The target was an Arm DNA-binding domain-containing protein from Gammaproteobacteria: MQKSFRFTNSSIKALPANTDTKSTELEVSDTEVIGLKCLSGRTGNKRFLLRYTFHGTKKSISIGRFPEIDVGTARQIARRHKEAIALGNDPKAERDNYRAMPTLSEFFHLTYVPFIKRHKKS

The starting antibody Fv, with heavy (HC) and light (LC) chains each numbered sequentially, was: VH: EVQLVESGGGLVQPGGSLRLSCAASGFSLYNYPINWVRQAPGKGLEWVSWIFELIRITYYADSVKGRFTISRDNAKNSLSLQMNSLRDEDTAVYYCARENDELTFTGMDVWGQGTTVTVSS VL: DIQMTQSPSSVSASVGDRVTITCRASQGISKWLAWYQQKPGKAPKFLIYAASKLESGVPSRFSGSGSGTDFTLTISSLQPEDFATYYCLQLFSNRYTFGGGTKVEIK

Modelled complex:
Amino acid sequence: MQKSFRFTNSSIKALPANTDTKSTELEVSDTEVIGLKCLSGRTGNKRFLLRYTFHGTKKSISIGRFPEIDVGTARQIARRHKEAIALGNDPKAERDNYRAMPTLSEFFHLTYVPFIKRHKKS
Amino acid sequence: EVQLVESGGGLVQPGGSLRLSCAASGFSLYNYPINWVRQAPGKGLEWVSWIFELIRITYYADSVKGRFTISRDNAKNSLSLQMNSLRDEDTAVYYCARENDELTFTGMDVWGQGTTVTVSS
Amino acid sequence: DIQMTQSPSSVSASVGDRVTITCRASQGISKWLAWYQQKPGKAPKFLIYAASKLESGVPSRFSGSGSGTDFTLTISSLQPEDFATYYCLQLFSNRYTFGGGTKVEIK
């Protein structure tokens, strides 16, 4: 099975359940958005995350579960995170800060990320 | 312009073999999931197999697993369905169909016109 | 495999009638359901995806609904060109399953 390819909704749906006893999840990589991954668990449940490096440290941030988040939406979210990283912000740290503020917590991820995108110049 | 054309159907005796082709124009088969779907005379549609060459994954219906094999012709924009150990119940019109994986929840949007396989003593 | 139970198996109706076709999945499939129309001697034609979204060029008299296990295709005002057999298809699992079909006959 190819583990690095351009993600499509059919390709993500078709990923098998992970049967490898040495790992909990099968991981594949998008060739269009570098760092975007999909993980398939023991039951075949699929989730997206972004793997990145911030100040020399390897990190990851969850994006969402397929099919609630499709490939197109996963890429949009991944690109917004990568824009924040390019500006010197750590998306994982901002999400952790959001969870430490009980008020408005459910809107942080959807609100803060689009705000960063709207103010970014290329 | 986007088209699929099946070929290779014919009359064969039980236990025989036959090789069907699905040729695409206007798009690359490598980049889309492709299905084989069959329909026995007077019966409904039955899904047979699925291939997505980009990710190198293939699935088969239990009724054909071990007897049918999908392969790609790398020199052509085409797929083959090798059918071995044919049985009377394999008599059908065979379609190939492209799956549109840009749609949420997908769907088979482009179909060939079909090729007829008859398995008869 | 996921069983798709389609009903009725056939219906006779007059032009202008409302026709309702149902599919029931043997397990939850979310919105991984498509509808196809097939006329005699022709390949199936893609009508509806994601249980409820019309494919381009499909007349607005066709509609789909449902999520989970129970799905419906409705033709709000049957036209002569709608004489066909209709199939649901689940695309949730890695091995797809069509419903048994519903033949719509003009009375």
């Amino acid at each position: 099975m190819q583990k690095s390819f351009r993600f499509t909704n059919s390709s993500i749906k078709a990923l098998p359940a992970n049967t490898d006893t040495k790992s909990t999840e099968l991981e594949v990589s998008d060739t269009e958005v570098i760092g975007l991954k999909c993980l398939s668990g023991r039951t075949g449940n699929k989730r997206f995350l972004l793997r990145y490096t911030f100040h020399g440290t390897k990190k990851s941030i969850s994006i969402g579960r397929f099919p609630e988040i499709d490939v197109g939406t996963a890429r949009q979210i991944a690109r917004r995170h990568k824009e924040a990283i390019a500006l010197g912000n750590d998306p994982k740290a901002e999400r952790d800060n959001y969870r430490a503020m009980p008020t408005l917590s459910e809107f942080f991820h959807l609100t803060y990320v689009p705000f960063i995108k709207r103010h970014k110049k290329s | 312009e986007v088209q699929l054309v099946e070929s290779g159907g014919g009359l064969v005796q039980p236990g025989g073999s036959l090789r069907l082709s699905c040729a695409a124009s206007g798009f690359s088969l490598y980049n889309y999931p492709i299905n084989w779907v069959r329909q026995a005379p007077g019966k409904g549609l039955e899904w047979v197999s699925w291939i997505f060459e980009l990710i190198r994954i293939t699935y088969y219906a239990d009724s054909v697993k071990g007897r049918f094999t999908i392969s790609r012709d790398n020199a052509k924009n085409s797929l083959s369905l090798q059918m071995n150990s044919l049985r009377d119940e394999d008599t059908a019109v065979y379609y190939c169909a492209r799956e549109n994986d840009e749609l949420t929840f997908t769907g088979m949007d482009v179909w060939g016109q079909g090729t007829t396989v008859t398995v008869s003593s | 495999d996921i069983q798709m139970t389609q009903s009725p198996s056939s219906v006779s109706a007059s032009v202008g009638d409302r026709v309702t076709i149902t599919c029931r999945a043997s397990q939850g499939i979310s919105k991984w359901l498509a509808w196809y129309q097939q006329k005699p001697g022709k390949a199936p034609k893609f009508l509806i995806y994601a249980a409820s979204k019309l494919e381009s060029g499909v007349p607005s008299r066709f509609s789909g609904s449902g999520s989970g296990t129970d799905f419906t295709l409705t033709i709000s005002s049957l036209q002569p060109e709608d004489f066909a057999t209709y199939y649901c298809l689940q695309l949730f699992s890695n091995r797809y399953t069509f419903g048994g079909g519903t033949k719509v006959e003009i009375k």

All structures and binding effects described here were computed rather than measured.

The first mutant swapped L to E at position 54 of HC, in CDR-H2, where the leucine rested against target F5. Predicted affinity was far lower, so the starting design remained the current lead. The complex could not be modelled reliably, but a carboxylate was probably costly to desolvate beside a nonpolar ring.

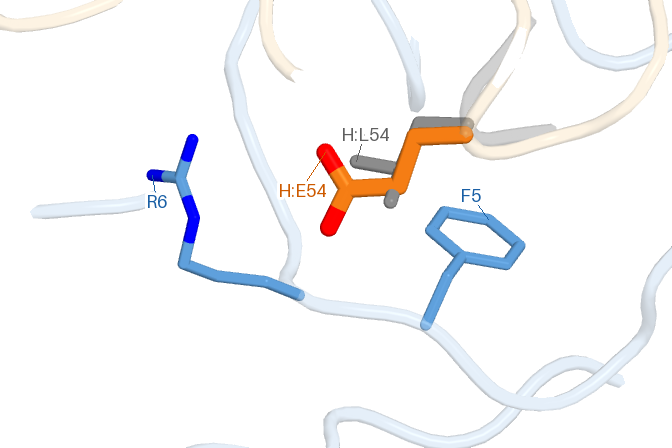
L to E at HC position 54, with the old side chain gray, the new one orange, and target F5 and R6 blue. These views use one predicted model apiece and draw its polar contacts as dashes; only those that persist from model to model count as bonds in the text.

In the same loop, R to E at position 56 of HC replaced an arginine that hydrogen-bonded to target Q2. Predicted affinity was essentially unchanged, and the swap was not kept. The glutamate lay against target Q2 without that bond, suggesting that the position tolerated either charge.

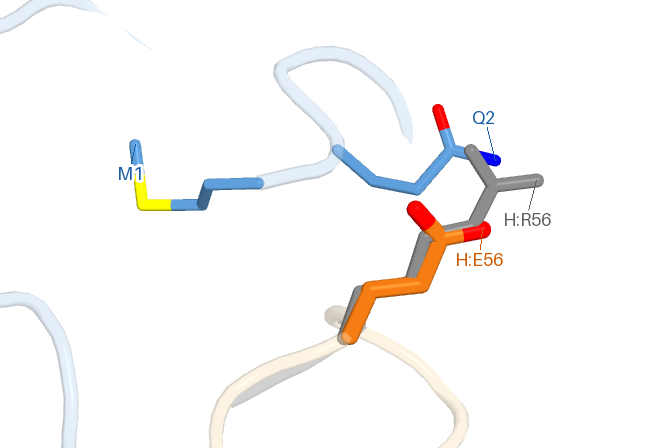
R to E at HC position 56, beside target M1 and Q2.

The next mutant combined three HC swaps: N to D at position 31, R to E at position 56 and D to S at position 101. HC N31, in CDR-H1, had no consistent contact, and HC R56 bonded to target Q2. HC D101, in CDR-H3, hydrogen-bonded to target T8, touched S10 and paired backbones with N9. Predicted affinity was higher, making this the current lead. HC D31 still had no consistent partner, HC E56 met target M1, and HC S101 touched target T8 while pairing backbones with both N9 and S10. HC E102 gained a backbone bond to target N9. The smaller serine may have let CDR-H3 settle closer, although no single swap could be credited.

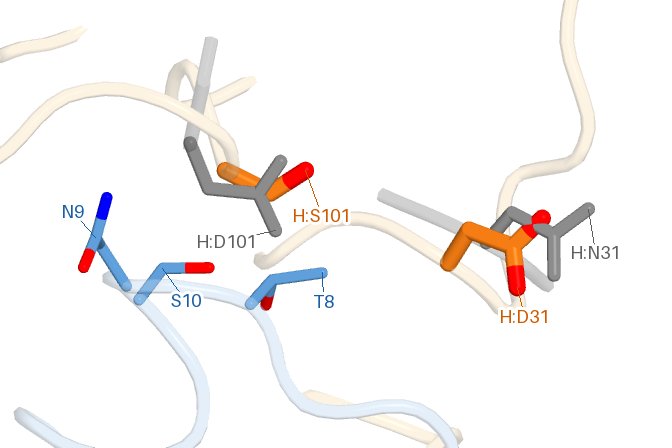
D to S at HC position 101 and N to D at HC position 31, with target T8, N9 and S10.

In CDR-L3, L to T at position 91 of LC changed a residue whose backbone hydrogen-bonded to target K13. The mutant had much lower predicted affinity and was dropped. That bond survived, but LC W32 lost target K13, F66 and P67, while HC F105 picked up the first two. The leucine may therefore have helped position the neighbouring loops.

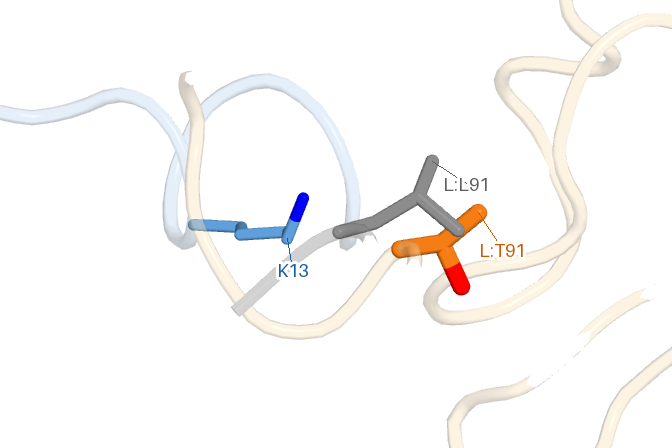
L to T at LC position 91, next to target K13.

Three swaps then came together: E to T at position 56 of HC, L to K at position 103 of HC and N to W at position 94 of LC. HC E56 lay against target M1, HC L103 grazed target N9, and LC N94 brushed target K13 and A14. Predicted affinity came out far lower, and none was retained. With no dependable model of the complex, the cause remained unresolved.

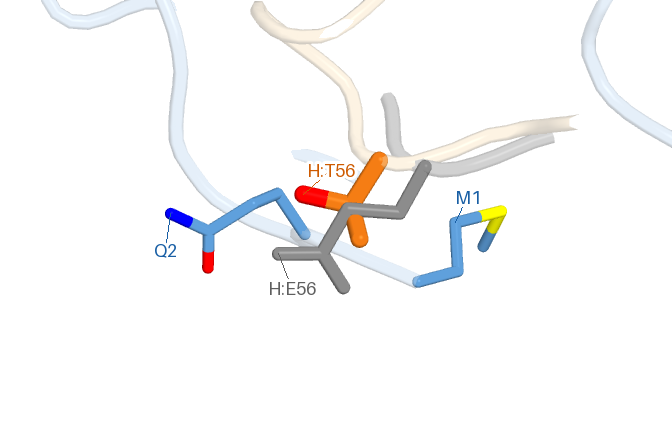
E to T at HC position 56, near target M1 and Q2.

The swap of E to P at position 102 of HC involved a glutamate with a salt bridge to target R6 and a backbone hydrogen bond to target N9. The current lead stayed, as predicted affinity was much lower. No trustworthy binding geometry emerged. Proline lacks both the charge and the amide hydrogen, and it restricts the backbone, any of which could have disrupted CDR-H3.

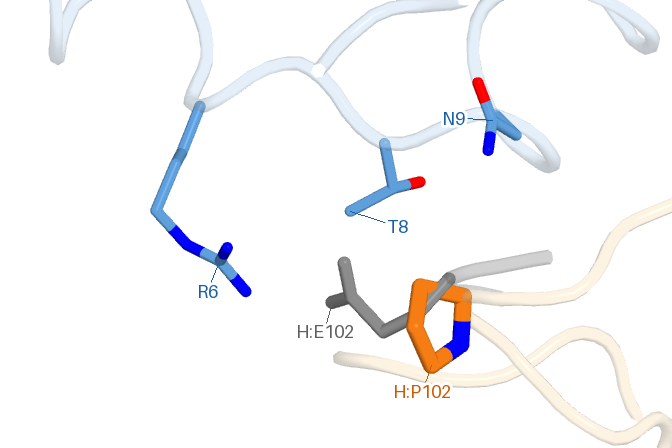
E to P at HC position 102, with target R6, T8 and N9.

Back in CDR-H2, F to L at position 52 of HC replaced a ring lying on the target helix at S10 and S11. This gave far lower predicted affinity and was discarded. Leucine touched both serines and reached target A14, but HC P33 lost target S10 and other CDR-H2 contacts shifted. The flat ring probably seated the helix in a way that a branched side chain could not.

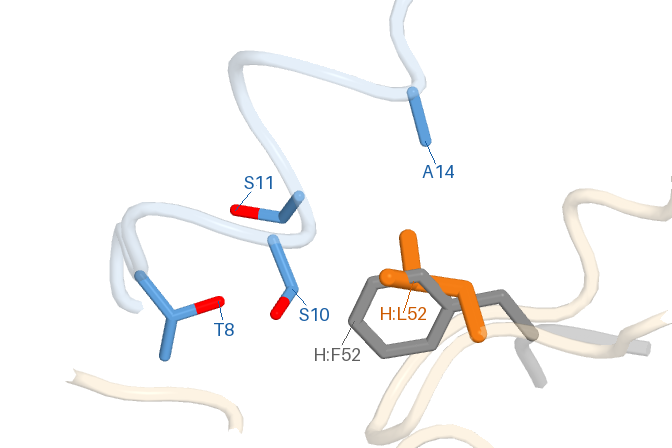
F to L at HC position 52, facing target T8, S10, S11 and A14.

In CDR-L1, W to F at position 32 of LC altered an aromatic residue spanning target K13, F66 and P67. With higher predicted affinity, this mutant became the current lead. Phenylalanine kept only target K13 in this model, but HC E99 gained a salt bridge to that lysine, and LC N94 bonded to the backbone of target A14. The smaller ring may have left the lysine room to settle among its partners.

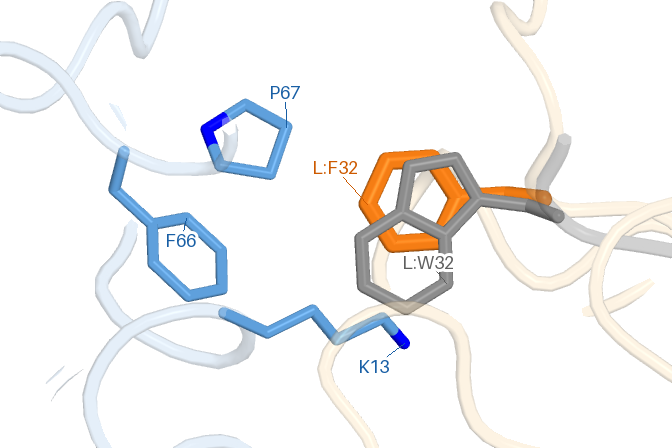
W to F at LC position 32, with target K13, F66 and P67.

Next came F to I at position 105 of HC, where the CDR-H3 ring leaned on target P67. Predicted affinity was lower, so phenylalanine stayed. Isoleucine made no lasting contact, and HC T106 lost target S10. Aromatic faces stack well on proline, an interaction that isoleucine probably could not replace.

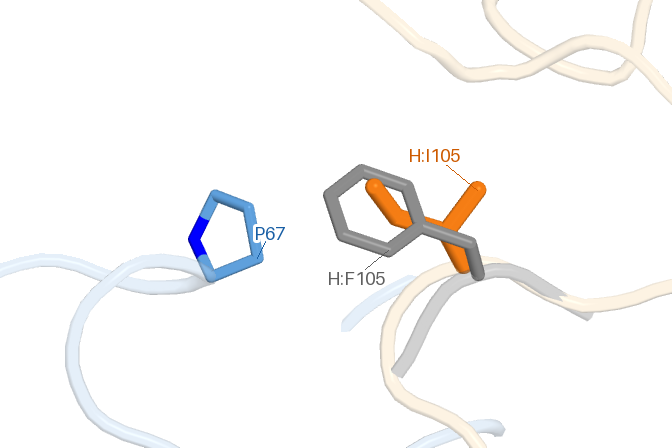
F to I at HC position 105, beside target P67.

Another mutant joined L to Y at position 54 of HC, I to T at position 55 of HC and Y to A at position 96 of LC. Both HC residues touched target F5, with HC I55 also meeting target A14 and pairing backbones with Q2. LC Y96 hydrogen-bonded to target K13. The set was rejected with much lower predicted affinity, and its placement on the target was uncertain. Crowding, weaker nonpolar packing or the loss of a partner for the lysine could each have contributed.

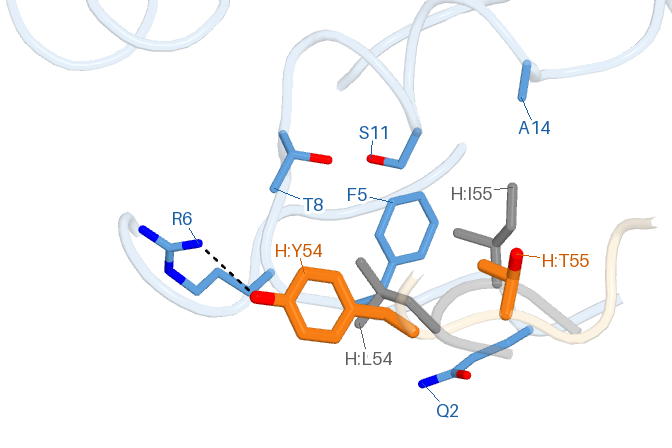
L to Y at HC position 54 and I to T at HC position 55, among target Q2, F5, R6, T8, S11 and A14.

The following mutant carried F to W at position 52 of HC, N to Y at position 100 of HC and L to D at position 91 of LC. HC F52 covered target S10 and S11, HC N100 skimmed target S10, and the LC L91 backbone bonded to target K13. Lower predicted affinity left the current lead in place. HC W52 and LC D91 preserved the old contacts, and HC Y100 added a backbone bond to target S10. However, HC P33 lost target S10, HC L54 lost target F5, and the HC E99 salt bridge broke. The bulkier rings may have displaced the helix, but the three effects could not be separated.

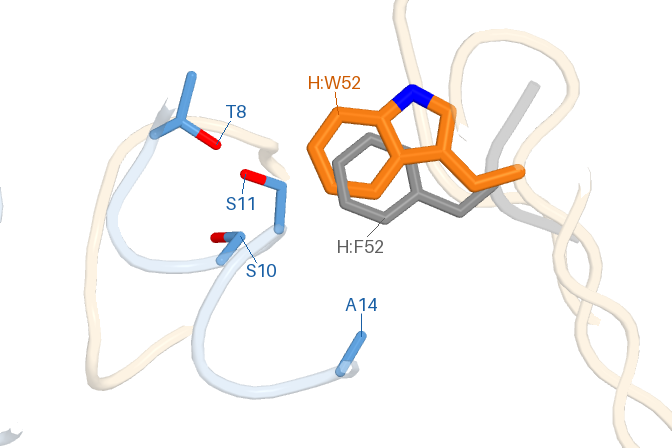
F to W at HC position 52, with target T8, S10, S11 and A14.

A single swap, F to Q at position 52 of HC, put a polar side chain where the ring met target S10 and S11. Predicted affinity was far lower, and phenylalanine was retained. There was no reliable structure to inspect, but a flexible amide was presumably a poor substitute for a rigid packing surface.

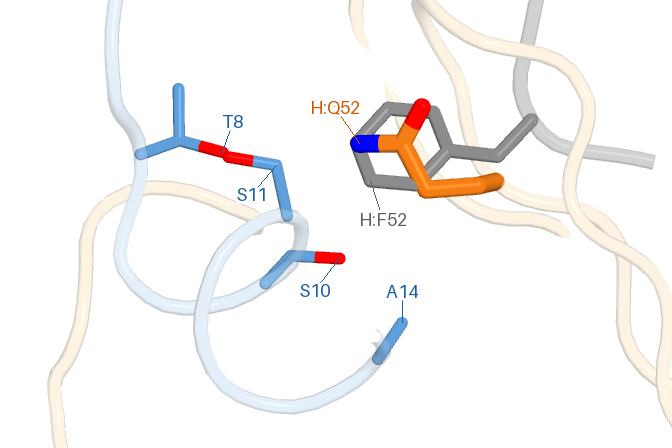
F to Q at HC position 52, near target T8, S10, S11 and A14.

In CDR-H3, F to Y at position 105 of HC added a hydroxyl to the ring on target P67. This time predicted affinity was higher, and the mutant took over as the current lead. Tyrosine kept the proline contact, and HC T104 gained a hydrogen bond to target D70, although the HC E99 salt bridge disappeared. The hydroxyl had no evident target partner, so it may have acted by adjusting the loop.

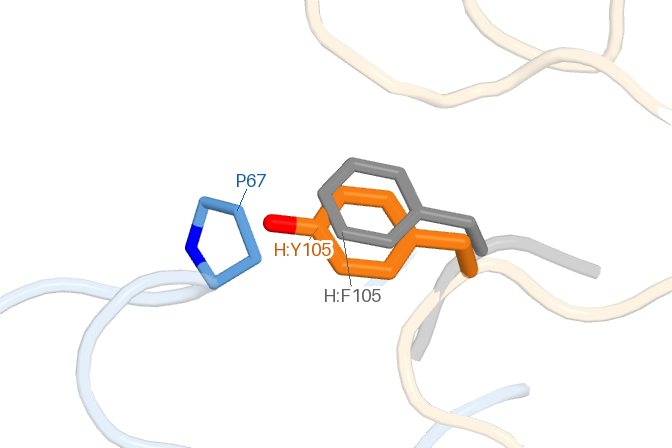
F to Y at HC position 105, beside target P67.

On this background, F to L at position 52 of HC again replaced the ring over target S10 and S11. Predicted affinity was lower, and the swap was left behind. Leucine reached target A14 as before, and HC E53 gained a bond to target T8, but HC I55 lost its backbone pairing with target Q2 and its contact with S11. This again suggested that phenylalanine kept CDR-H2 in register.

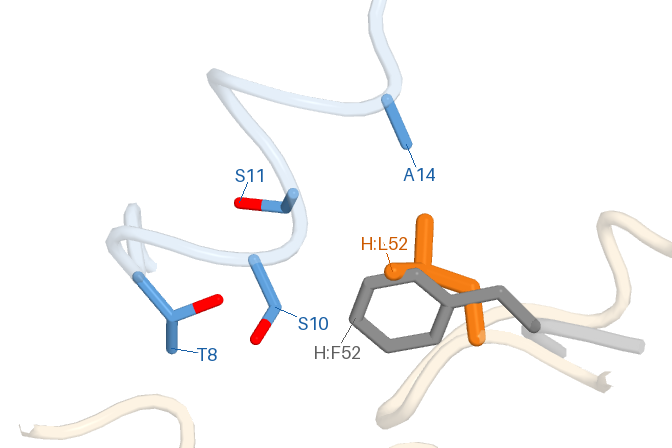
F to L at HC position 52, alongside target T8, S10, S11 and A14.

The swap of L to A at position 54 of HC shortened the side chain resting on target F5. It brought higher predicted affinity and entered the current lead. Alanine only grazed target Q2 and F5, but HC E56 bonded to target Q2, HC Y59 bonded to the backbone of target A14, and HC E99 regained its salt bridge to target K13. The leucine's packing was apparently dispensable, and a small neutral residue may have let the loop fit better without the cost of a charge.

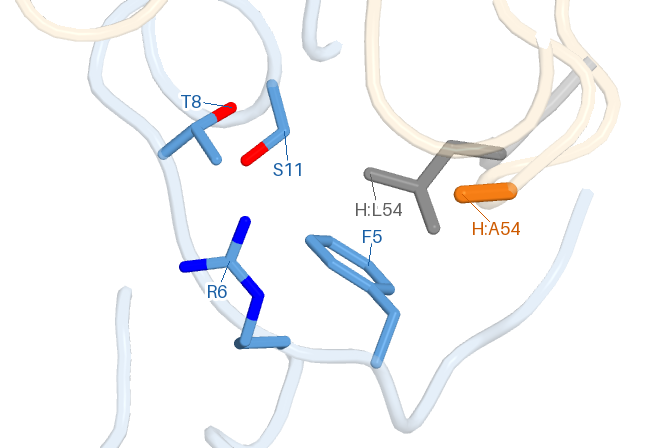
L to A at HC position 54, with target F5, R6, T8 and S11.

With Y to W at position 105 of HC, the ring against target P67 was enlarged. The result was lower predicted affinity, so tyrosine remained. Tryptophan still touched the proline, but HC T104 no longer did, and the HC E99 salt bridge was lost. The indole was probably too bulky for the surrounding loop.

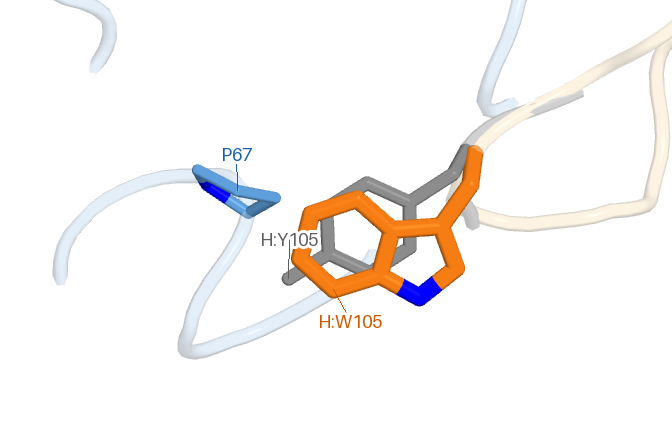
Y to W at HC position 105, next to target P67.

The best design was thus the HC A54 mutant, which also carried HC D31, E56, S101 and Y105 and LC F32. Its interface was modelled with confidence, and its predicted affinity was far higher than that of the starting design.

Its sequence was: VH: EVQLVESGGGLVQPGGSLRLSCAASGFSLYDYPINWVRQAPGKGLEWVSWIFEAIEITYYADSVKGRFTISRDNAKNSLSLQMNSLRDEDTAVYYCARENSELTYTGMDVWGQGTTVTVSS VL: DIQMTQSPSSVSASVGDRVTITCRASQGISKFLAWYQQKPGKAPKFLIYAASKLESGVPSRFSGSGSGTDFTLTISSLQPEDFATYYCLQLFSNRYTFGGGTKVEIK

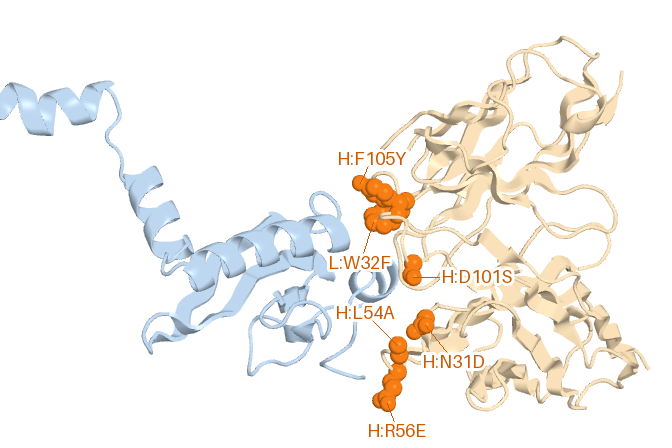
The whole final complex, with the target pale blue, the binder pale orange and the side chains that differ from the start as orange spheres.

Overall, the predictions favored a binder that enclosed the target helix from N9 to A14. HC P33, W50 and F52 packed against it, with phenylalanine preferred at HC position 52, while the backbones of HC S101 and E102 bonded to target N9. Target K13 was met by the acidic HC E99, the hydrogen-bonding LC Y96 and the backbone of LC L91, with phenylalanine preferred over tryptophan at LC position 32. On one flank, the nonpolar HC I55 and I57 covered target F5 and M1, with a small neutral residue favored at HC position 54 and either charge tolerated at 56. On the other, target P67 was best served by a single aromatic ring, especially HC Y105, beside the bond from HC T104 to target D70.

The predictions disfavored glutamate at HC position 54, proline at HC position 102, non-aromatic residues at HC positions 52 and 105, tryptophan at HC position 105, and threonine at LC position 91. They generally favored side chains sized to let neighbouring residues reach the target, even when the swapped residue itself touched less of it.